A binder for this site on archaeal peptidyl-prolyl cis-trans isomerase C faces a mixed chemical problem. Aromatic and aliphatic side chains lie close to charged ones, so the binder must cover nonpolar surface while making up for any water it strips from polar groups. Our binder is a nanobody of 115 residues. All effects on binding are estimated from computed structures, and neither the structures nor the effects have been tested by experiment.

The target sequence is: MVKSVNAAHILVNKEDDAKKIMDRLEKGEDFEALAKRFSKCPSGKKGGNLGWFGKGDMVREFDEACFNGKKGDVIGPVKTEFGYHVILIKDQK

The starting nanobody is: QLQLVESGGGLVQAGGSMRLSCAASRNIYHLTLGWHRQAPGKQRELVAKIKKDDTSYADSVKGRFTISRDNTKNTVYLQMNSLKVEDTAVYYCAAEAKLINTEYWGQGTQVTVSS

In silico complex, binder last:
Amino acid sequence: MVKSVNAAHILVNKEDDAKKIMDRLEKGEDFEALAKRFSKCPSGKKGGNLGWFGKGDMVREFDEACFNGKKGDVIGPVKTEFGYHVILIKDQK
Amino acid sequence: QLQLVESGGGLVQAGGSMRLSCAASRNIYHLTLGWHRQAPGKQRELVAKIKKDDTSYADSVKGRFTISRDNTKNTVYLQMNSLKVEDTAVYYCAAEAKLINTEYWGQGTQVTVSS
Repeated sequence: MVKSVNAAHILVNKEDDAKKIMDRLEKGEDFEALAKRFSKCPSGKKGGNLGWFGKGDMVREFDEACFNGKKGDVIGPVKTEFGYHVILIKDQK
Repeated sequence: QLQLVESGGGLVQAGGSMRLSCAASRNIYHLTLGWHRQAPGKQRELVAKIKKDDTSYADSVKGRFTISRDNTKNTVYLQMNSLKVEDTAVYYCAAEAKLINTEYWGQGTQVTVSS
């Protein structure tokens, strides 16, 4: 059972913008660079990095996406009350 | 936007009890919730905090105050027993959304403990 996840995310206001970021990531663009350029979240200035967190630490939709994912996954768009997220699962334990 | 509204404050005699409530405008189950207080001329201080099942308390209130929550009512509580004059302060409900590094604060409720 996964107890903790290390993830990064990019938060944007529109679903289409999240989809475009997903396409750019698929084409090999750097996640941290895209986070610094496009994320609306304060963590964007640090490449979208959230560090380690446990189950239940985040809003439900985000938490479920992360704890059902696997290391290396890029997950998105994930809708929350804050907007649309593109998530990178960096590690899990 | 999450809104927090405190209630339950007022005047109480030393040795008495009082329960504060903080109603949230949406689900709180993923938040770190807490009570802070600010006495006149003092800096605001953390009194009690709850995250999931984990609680913590300032040394000055341990054994006398209990933080709890009811996720079905989106409400966090502070039960204050054996109140002292030095507990007189404005008490603020606070919540932290870790995902977006945001803190939310209520407007506060006055607690006055008379001798």

Numbering runs sequentially along each chain and follows no antibody convention. The nanobody meets the target through three loops, CDR1, CDR2 and CDR3. Each variant is made from, and compared with, the best design so far, which at first is the starting nanobody.

We begin with His30Leu in CDR1, where the histidine rests against the target's Met58 and Val59. The predicted effect on binding is unfavorable, and the replacement is dropped. The variant has no reliable bound arrangement, so we cannot inspect new contacts. Leucine looks suitable for such nonpolar partners, but the flat shape or polar nitrogens of histidine may matter more.

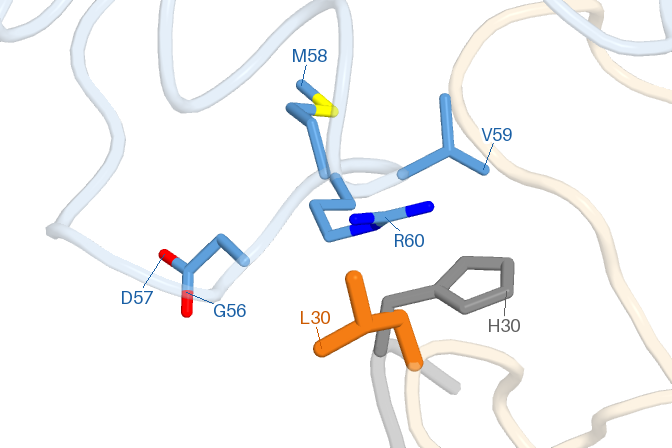
His30Leu is shown near target Met58 and Val59, with the old side chain gray, the new one orange and target residues blue. Each close-up shows one of several predicted models, with close polar atoms joined by dashes; only those that persist from model to model count as bonds in the text.

Tyr29Ile changes the neighboring binder residue, which only grazes target Gly56. With this replacement, the modeled interaction is essentially undisturbed, and tyrosine stays. Isoleucine finds no lasting partner. Elsewhere, binder His30 and Lys98 gain hydrogen bonds to the target backbone at Met58 and Trp52, respectively, and binder Lys51 settles against target Asp57. Extra contacts need not make a better design.

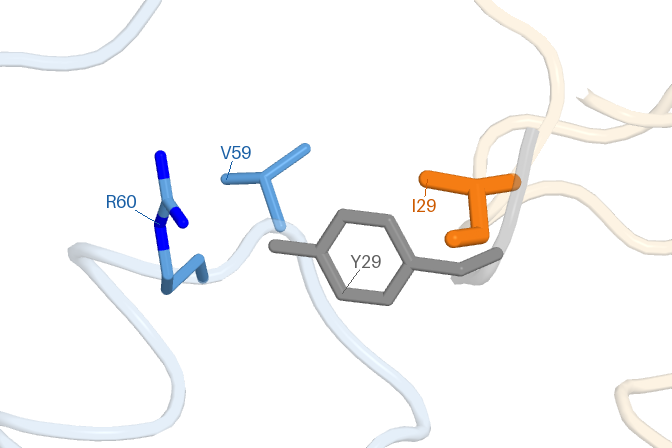
Tyr29Ile is shown beside target Val59 and Arg60.

Leu99Trp takes us to CDR3. The leucine sits in a pocket formed by target His9, Leu50, Met58, Phe62, Phe82 and His85. The computed verdict is that the change destabilizes binding, so it is set aside. No convincing complex emerges, perhaps because the rigid indole cannot fit where leucine does.

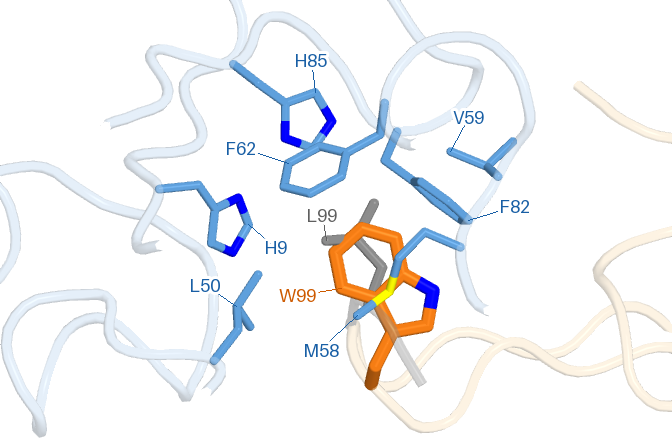
Leu99Trp is shown among target His9, Leu50, Met58, Phe62, Phe82 and His85.

Lys98Ala/Ile100Leu alters both neighbors of that leucine. Lys98 forms a salt bridge with target Asp57 and lies against Met58, while Ile100 covers target Cys41 and Phe82. If these replacements are made, the nanobody is expected to bind worse, and neither is kept. Its placement becomes uncertain. The lost charge, the shifted side-chain branch, or both could be responsible.

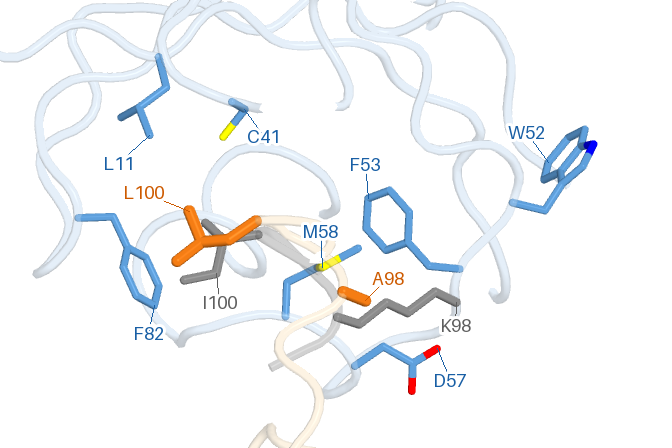
Lys98Ala/Ile100Leu is shown with target Cys41, Asp57, Met58 and Phe82.

Ala97Trp/Leu99Trp puts two indoles into CDR3, replacing an alanine that brushes target Phe82 and the leucine in the pocket. The predicted pairing with the target is unfavorable, and the variant is discarded. It yields no dependable binding geometry. Since Leu99Trp does the same alone, this result tells us little about position 97.

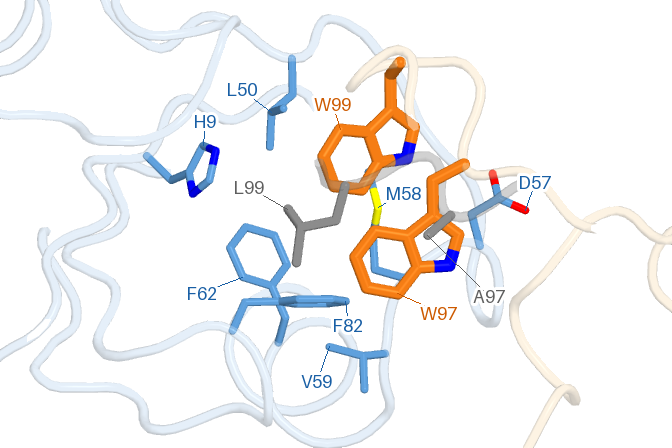
Ala97Trp/Leu99Trp is laid onto the earlier design's pose, near target Met58, Phe62 and Phe82.

Arg26Lys/Asn101His spans two loops. Arg26 in CDR1 lies against target Glu81 and forms a salt bridge with it, while Asn101 in CDR3 just reaches target Pro42. The variant shows about the same predicted binding and is not adopted. Lys26 loses the bridge and hardly meets Glu81, whereas His101 rests on target Pro42 and Ser43. A loss and a gain may cancel, or both may be minor.

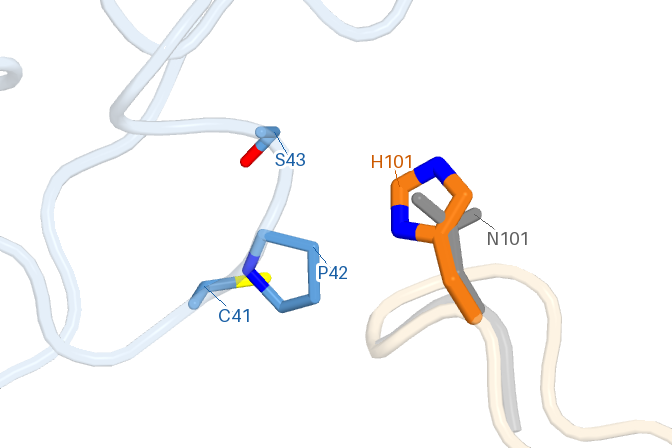
Asn101His is shown with target Cys41, Pro42 and Ser43.

Leu99Gly removes the side chain that occupies the target's pocket. Its computed effect on binding is unfavorable, so leucine remains. The nanobody no longer takes up a well-defined position. Glycine would leave the pocket empty and make the loop more flexible, and either could explain the loss.

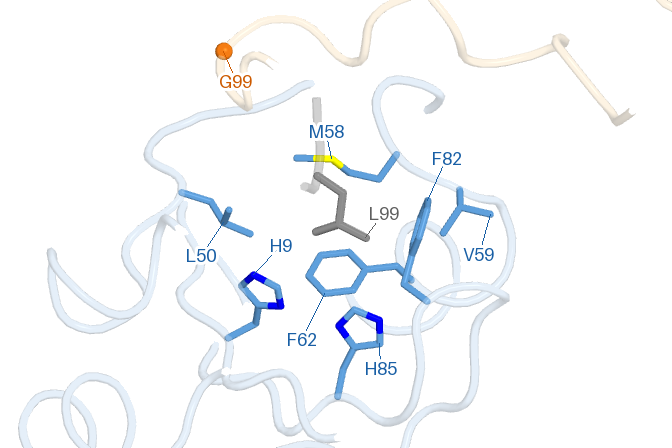
Leu99Gly is laid onto the earlier design's pose, among target His9, Leu50, Phe62 and Phe82.

Lys52Gly changes a CDR2 lysine that forms a salt bridge with target Asp57 and a hydrogen bond to the backbone of target Lys55. Due to this replacement, the modeled interaction is undermined, and the lysine is retained. No trustworthy complex results. Binder Lys51 and Lys98 also pair with Asp57 in the starting design, but apparently cannot compensate.

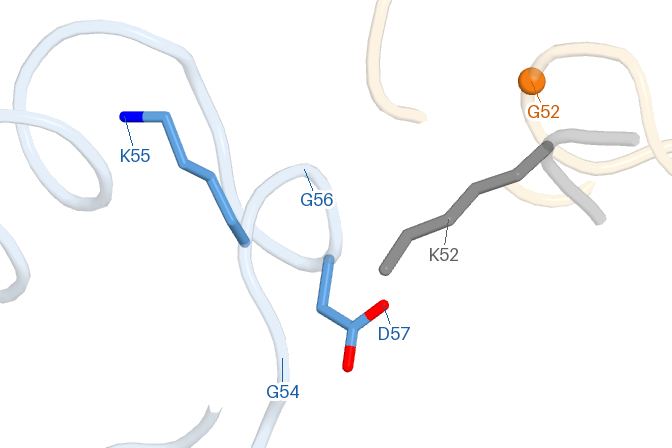
Lys52Gly is shown beside the target stretch from Gly54 to Asp57.

Arg26Tyr/Ala97Gly replaces the arginine paired with target Glu81 and the alanine at the edge of target Phe82. The pair is predicted to destabilize binding and goes no further. The mode of binding is unresolved. Tyrosine cannot form the salt bridge and glycine may loosen CDR3, but we cannot separate their effects.

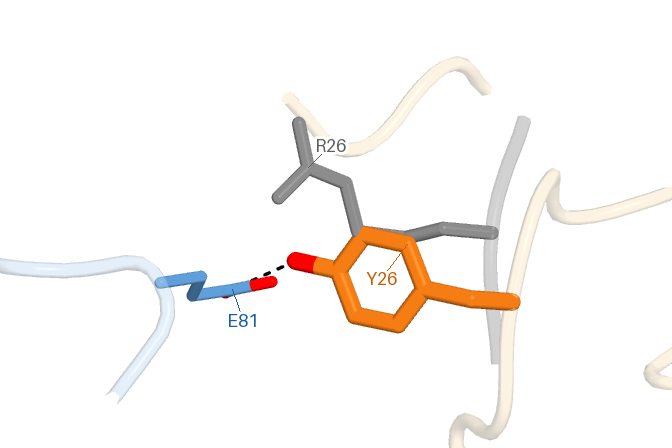
Arg26Tyr is shown with target Glu81.

Ile100Tyr places a phenol ring where isoleucine meets target Cys41 and Phe82. If this replacement is made, the nanobody is predicted to bind worse, so isoleucine stays. The modeled complex is too uncertain to supply new contacts. A plausible reading is that this patch suits a compact aliphatic group better than a long ring with a polar tip.

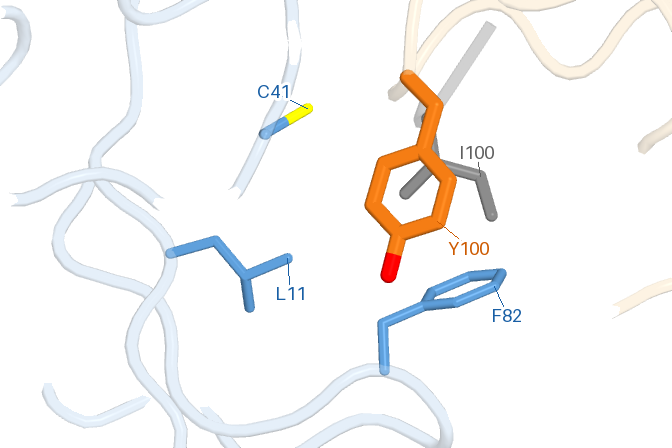
Ile100Tyr is shown near target Leu11, Cys41 and Phe82.

His30Val puts a small branched side chain in place of the ring lying on target Met58 and Val59. The computed match with the target is unfavorable, and valine is not kept. As with leucine here, no clear docking emerges. Together, the two variants suggest that nonpolar character alone cannot stand in for histidine.

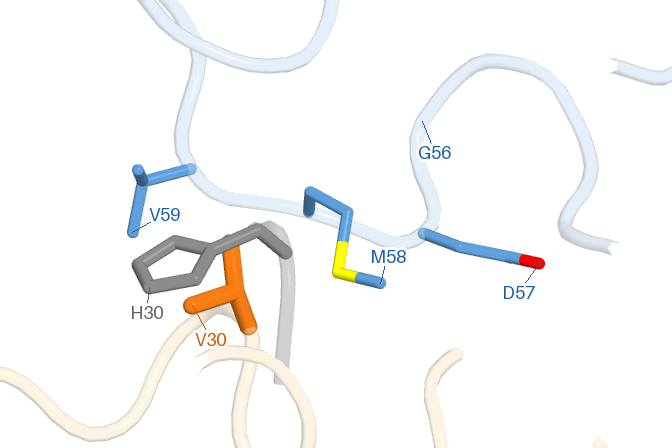
His30Val is shown with target Gly56, Asp57, Met58 and Val59.

Tyr29Ser/Ala97Asn introduces small polar groups at binder positions that lightly touch target Gly56 and Phe82, respectively. The variant shows essentially unchanged binding in the prediction, leaving the starting nanobody as the best design so far. Both new residues keep those faint contacts, and binder Lys51 gains packing against target Asp57. These positions seem to tolerate some change.

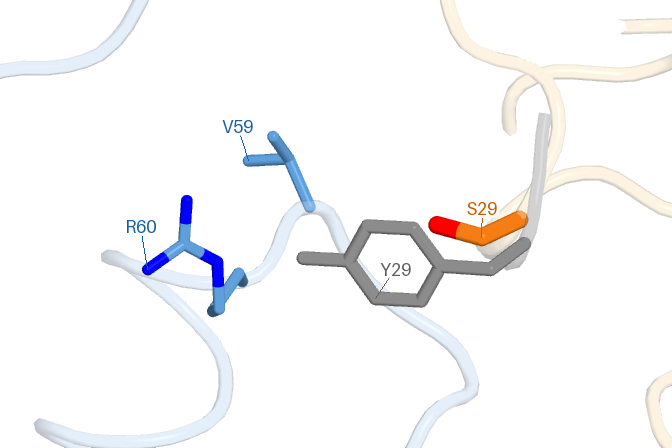
Tyr29Ser is shown near target Val59 and Arg60.

Leu99Val shortens the pocket residue by one carbon while keeping it branched and nonpolar. The expected effect on binding is unfavorable, and the replacement is rejected. The nanobody cannot be placed with any assurance. With tryptophan, glycine and valine all worse, the pocket appears to select for both the reach and the shape of leucine.

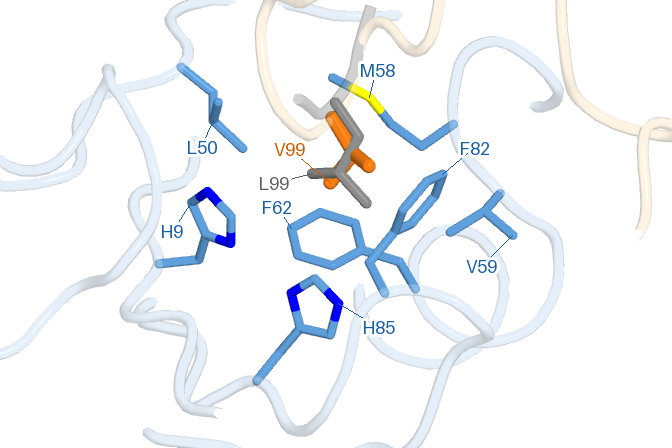
Leu99Val is shown among target His9, Leu50, Met58, Phe62, Phe82 and His85.

Ala97Trp, now on its own, enlarges the methyl group that skims target Phe82 into a bulky aromatic side chain. Because of this change, the predicted interaction is weakened, and tryptophan is dropped. No credible bound structure appears. Since asparagine is tolerated here alongside Tyr29Ser, the likely trouble is the bulk and rigidity of the indole.

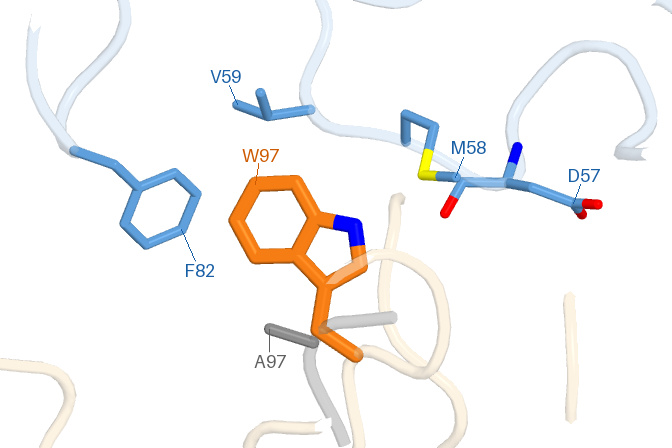
Ala97Trp is laid onto the earlier design's pose, near target Asp57, Met58, Val59 and Phe82.

Asn101Glu exchanges the CDR3 amide in slight contact with target Pro42 for a longer, negatively charged side chain. The computed verdict is that it stabilizes binding, and this variant becomes the best design so far. Glu101 lies against target Pro42, hydrogen bonds to the backbone of Ser43 and forms a salt bridge with Lys46. Its length and charge probably let it engage a helical stretch that asparagine scarcely uses.

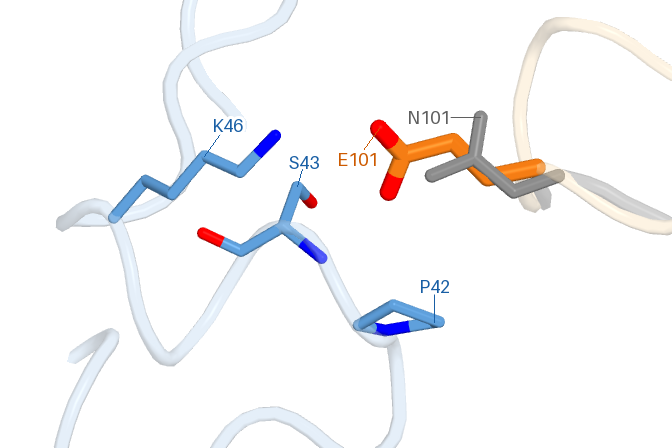
Asn101Glu is shown with target Pro42, Ser43 and Lys46.

Ala97Glu is made on the design carrying Glu101, in which the alanine has no consistent target contact. If this replacement is made, the nanobody is predicted to bind far better, and it is carried forward. Glu97 rests against target Phe82, while binder Tyr29 loses a hydrogen bond to the backbone of target Arg60 that is present in the parent design. The methylene groups of glutamate may cover the ring while leaving the carboxylate in water, but the contacts do not explain so large a gain.

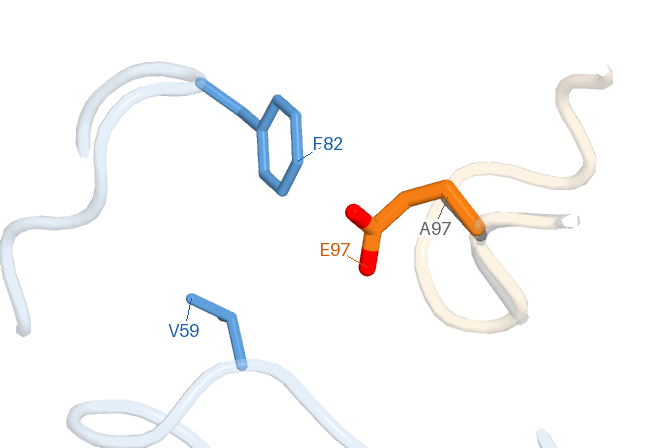
Ala97Glu is shown near target Val59 and Phe82.

Glu96Tyr/Lys98Arg is made with both new glutamates in place. Glu96 in CDR3 has no regular partner on the target, while Lys98 pairs with target Asp57 and leans on Met58. The predicted effect on the pairing with the target is favorable, and both replacements are kept. Arg98 preserves the lysine's contacts and adds hydrogen bonds to the backbone of target Leu50 and Trp52, whereas Tyr96 makes no persistent contact. The broad guanidinium group, able to serve several acceptors at once, is a plausible cause, although neither replacement is tested alone.

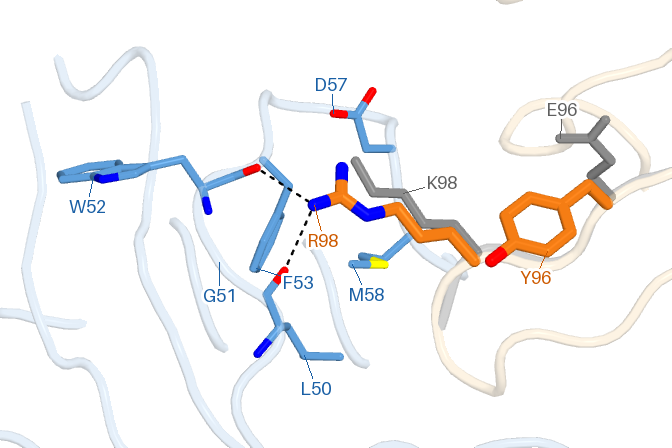
Glu96Tyr/Lys98Arg is shown with target Leu50, Trp52, Asp57 and Met58.

The best design overall carries Glu96Tyr/Ala97Glu/Lys98Arg/Asn101Glu, all in CDR3. It is predicted to bind far better than the starting nanobody, and its interface is modeled with confidence.

Its sequence is: QLQLVESGGGLVQAGGSMRLSCAASRNIYHLTLGWHRQAPGKQRELVAKIKKDDTSYADSVKGRFTISRDNTKNTVYLQMNSLKVEDTAVYYCAAYERLIETEYWGQGTQVTVSS

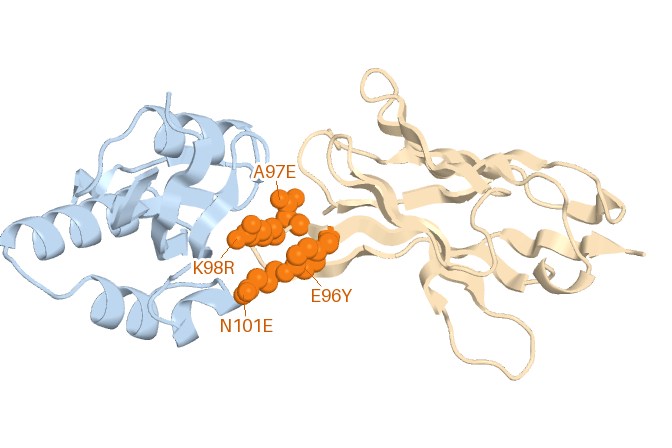
The whole final complex is shown with the target pale blue, the binder pale orange and the side chains that differ from the start as orange spheres.

For this target, the predictions favor a closely fitted nonpolar center surrounded by polar contacts. At the center, binder Leu99 fills the pocket and Ile100 covers target Cys41 and Phe82, while binder His30 lies on target Met58 and Val59. Around them, the favored design offers positive side chains to the target's acids: Lys51, Lys52 and Arg98 to Asp57, and Arg26 to Glu81. Lys52 and Arg98 also hydrogen bond to the target backbone, though the evidence for Arg98 comes jointly with Tyr96.

Glutamate is favored at binder position 101, where it reaches target Ser43 and Lys46, and at position 97, where it meets target Phe82 despite the like charge of nearby Glu81. Binder position 29 appears permissive. The predictions argue against tryptophan, valine or glycine at 99, large aromatic rings at 97 or 100, aliphatic substitutes for His30, and removal of the Lys52 side chain.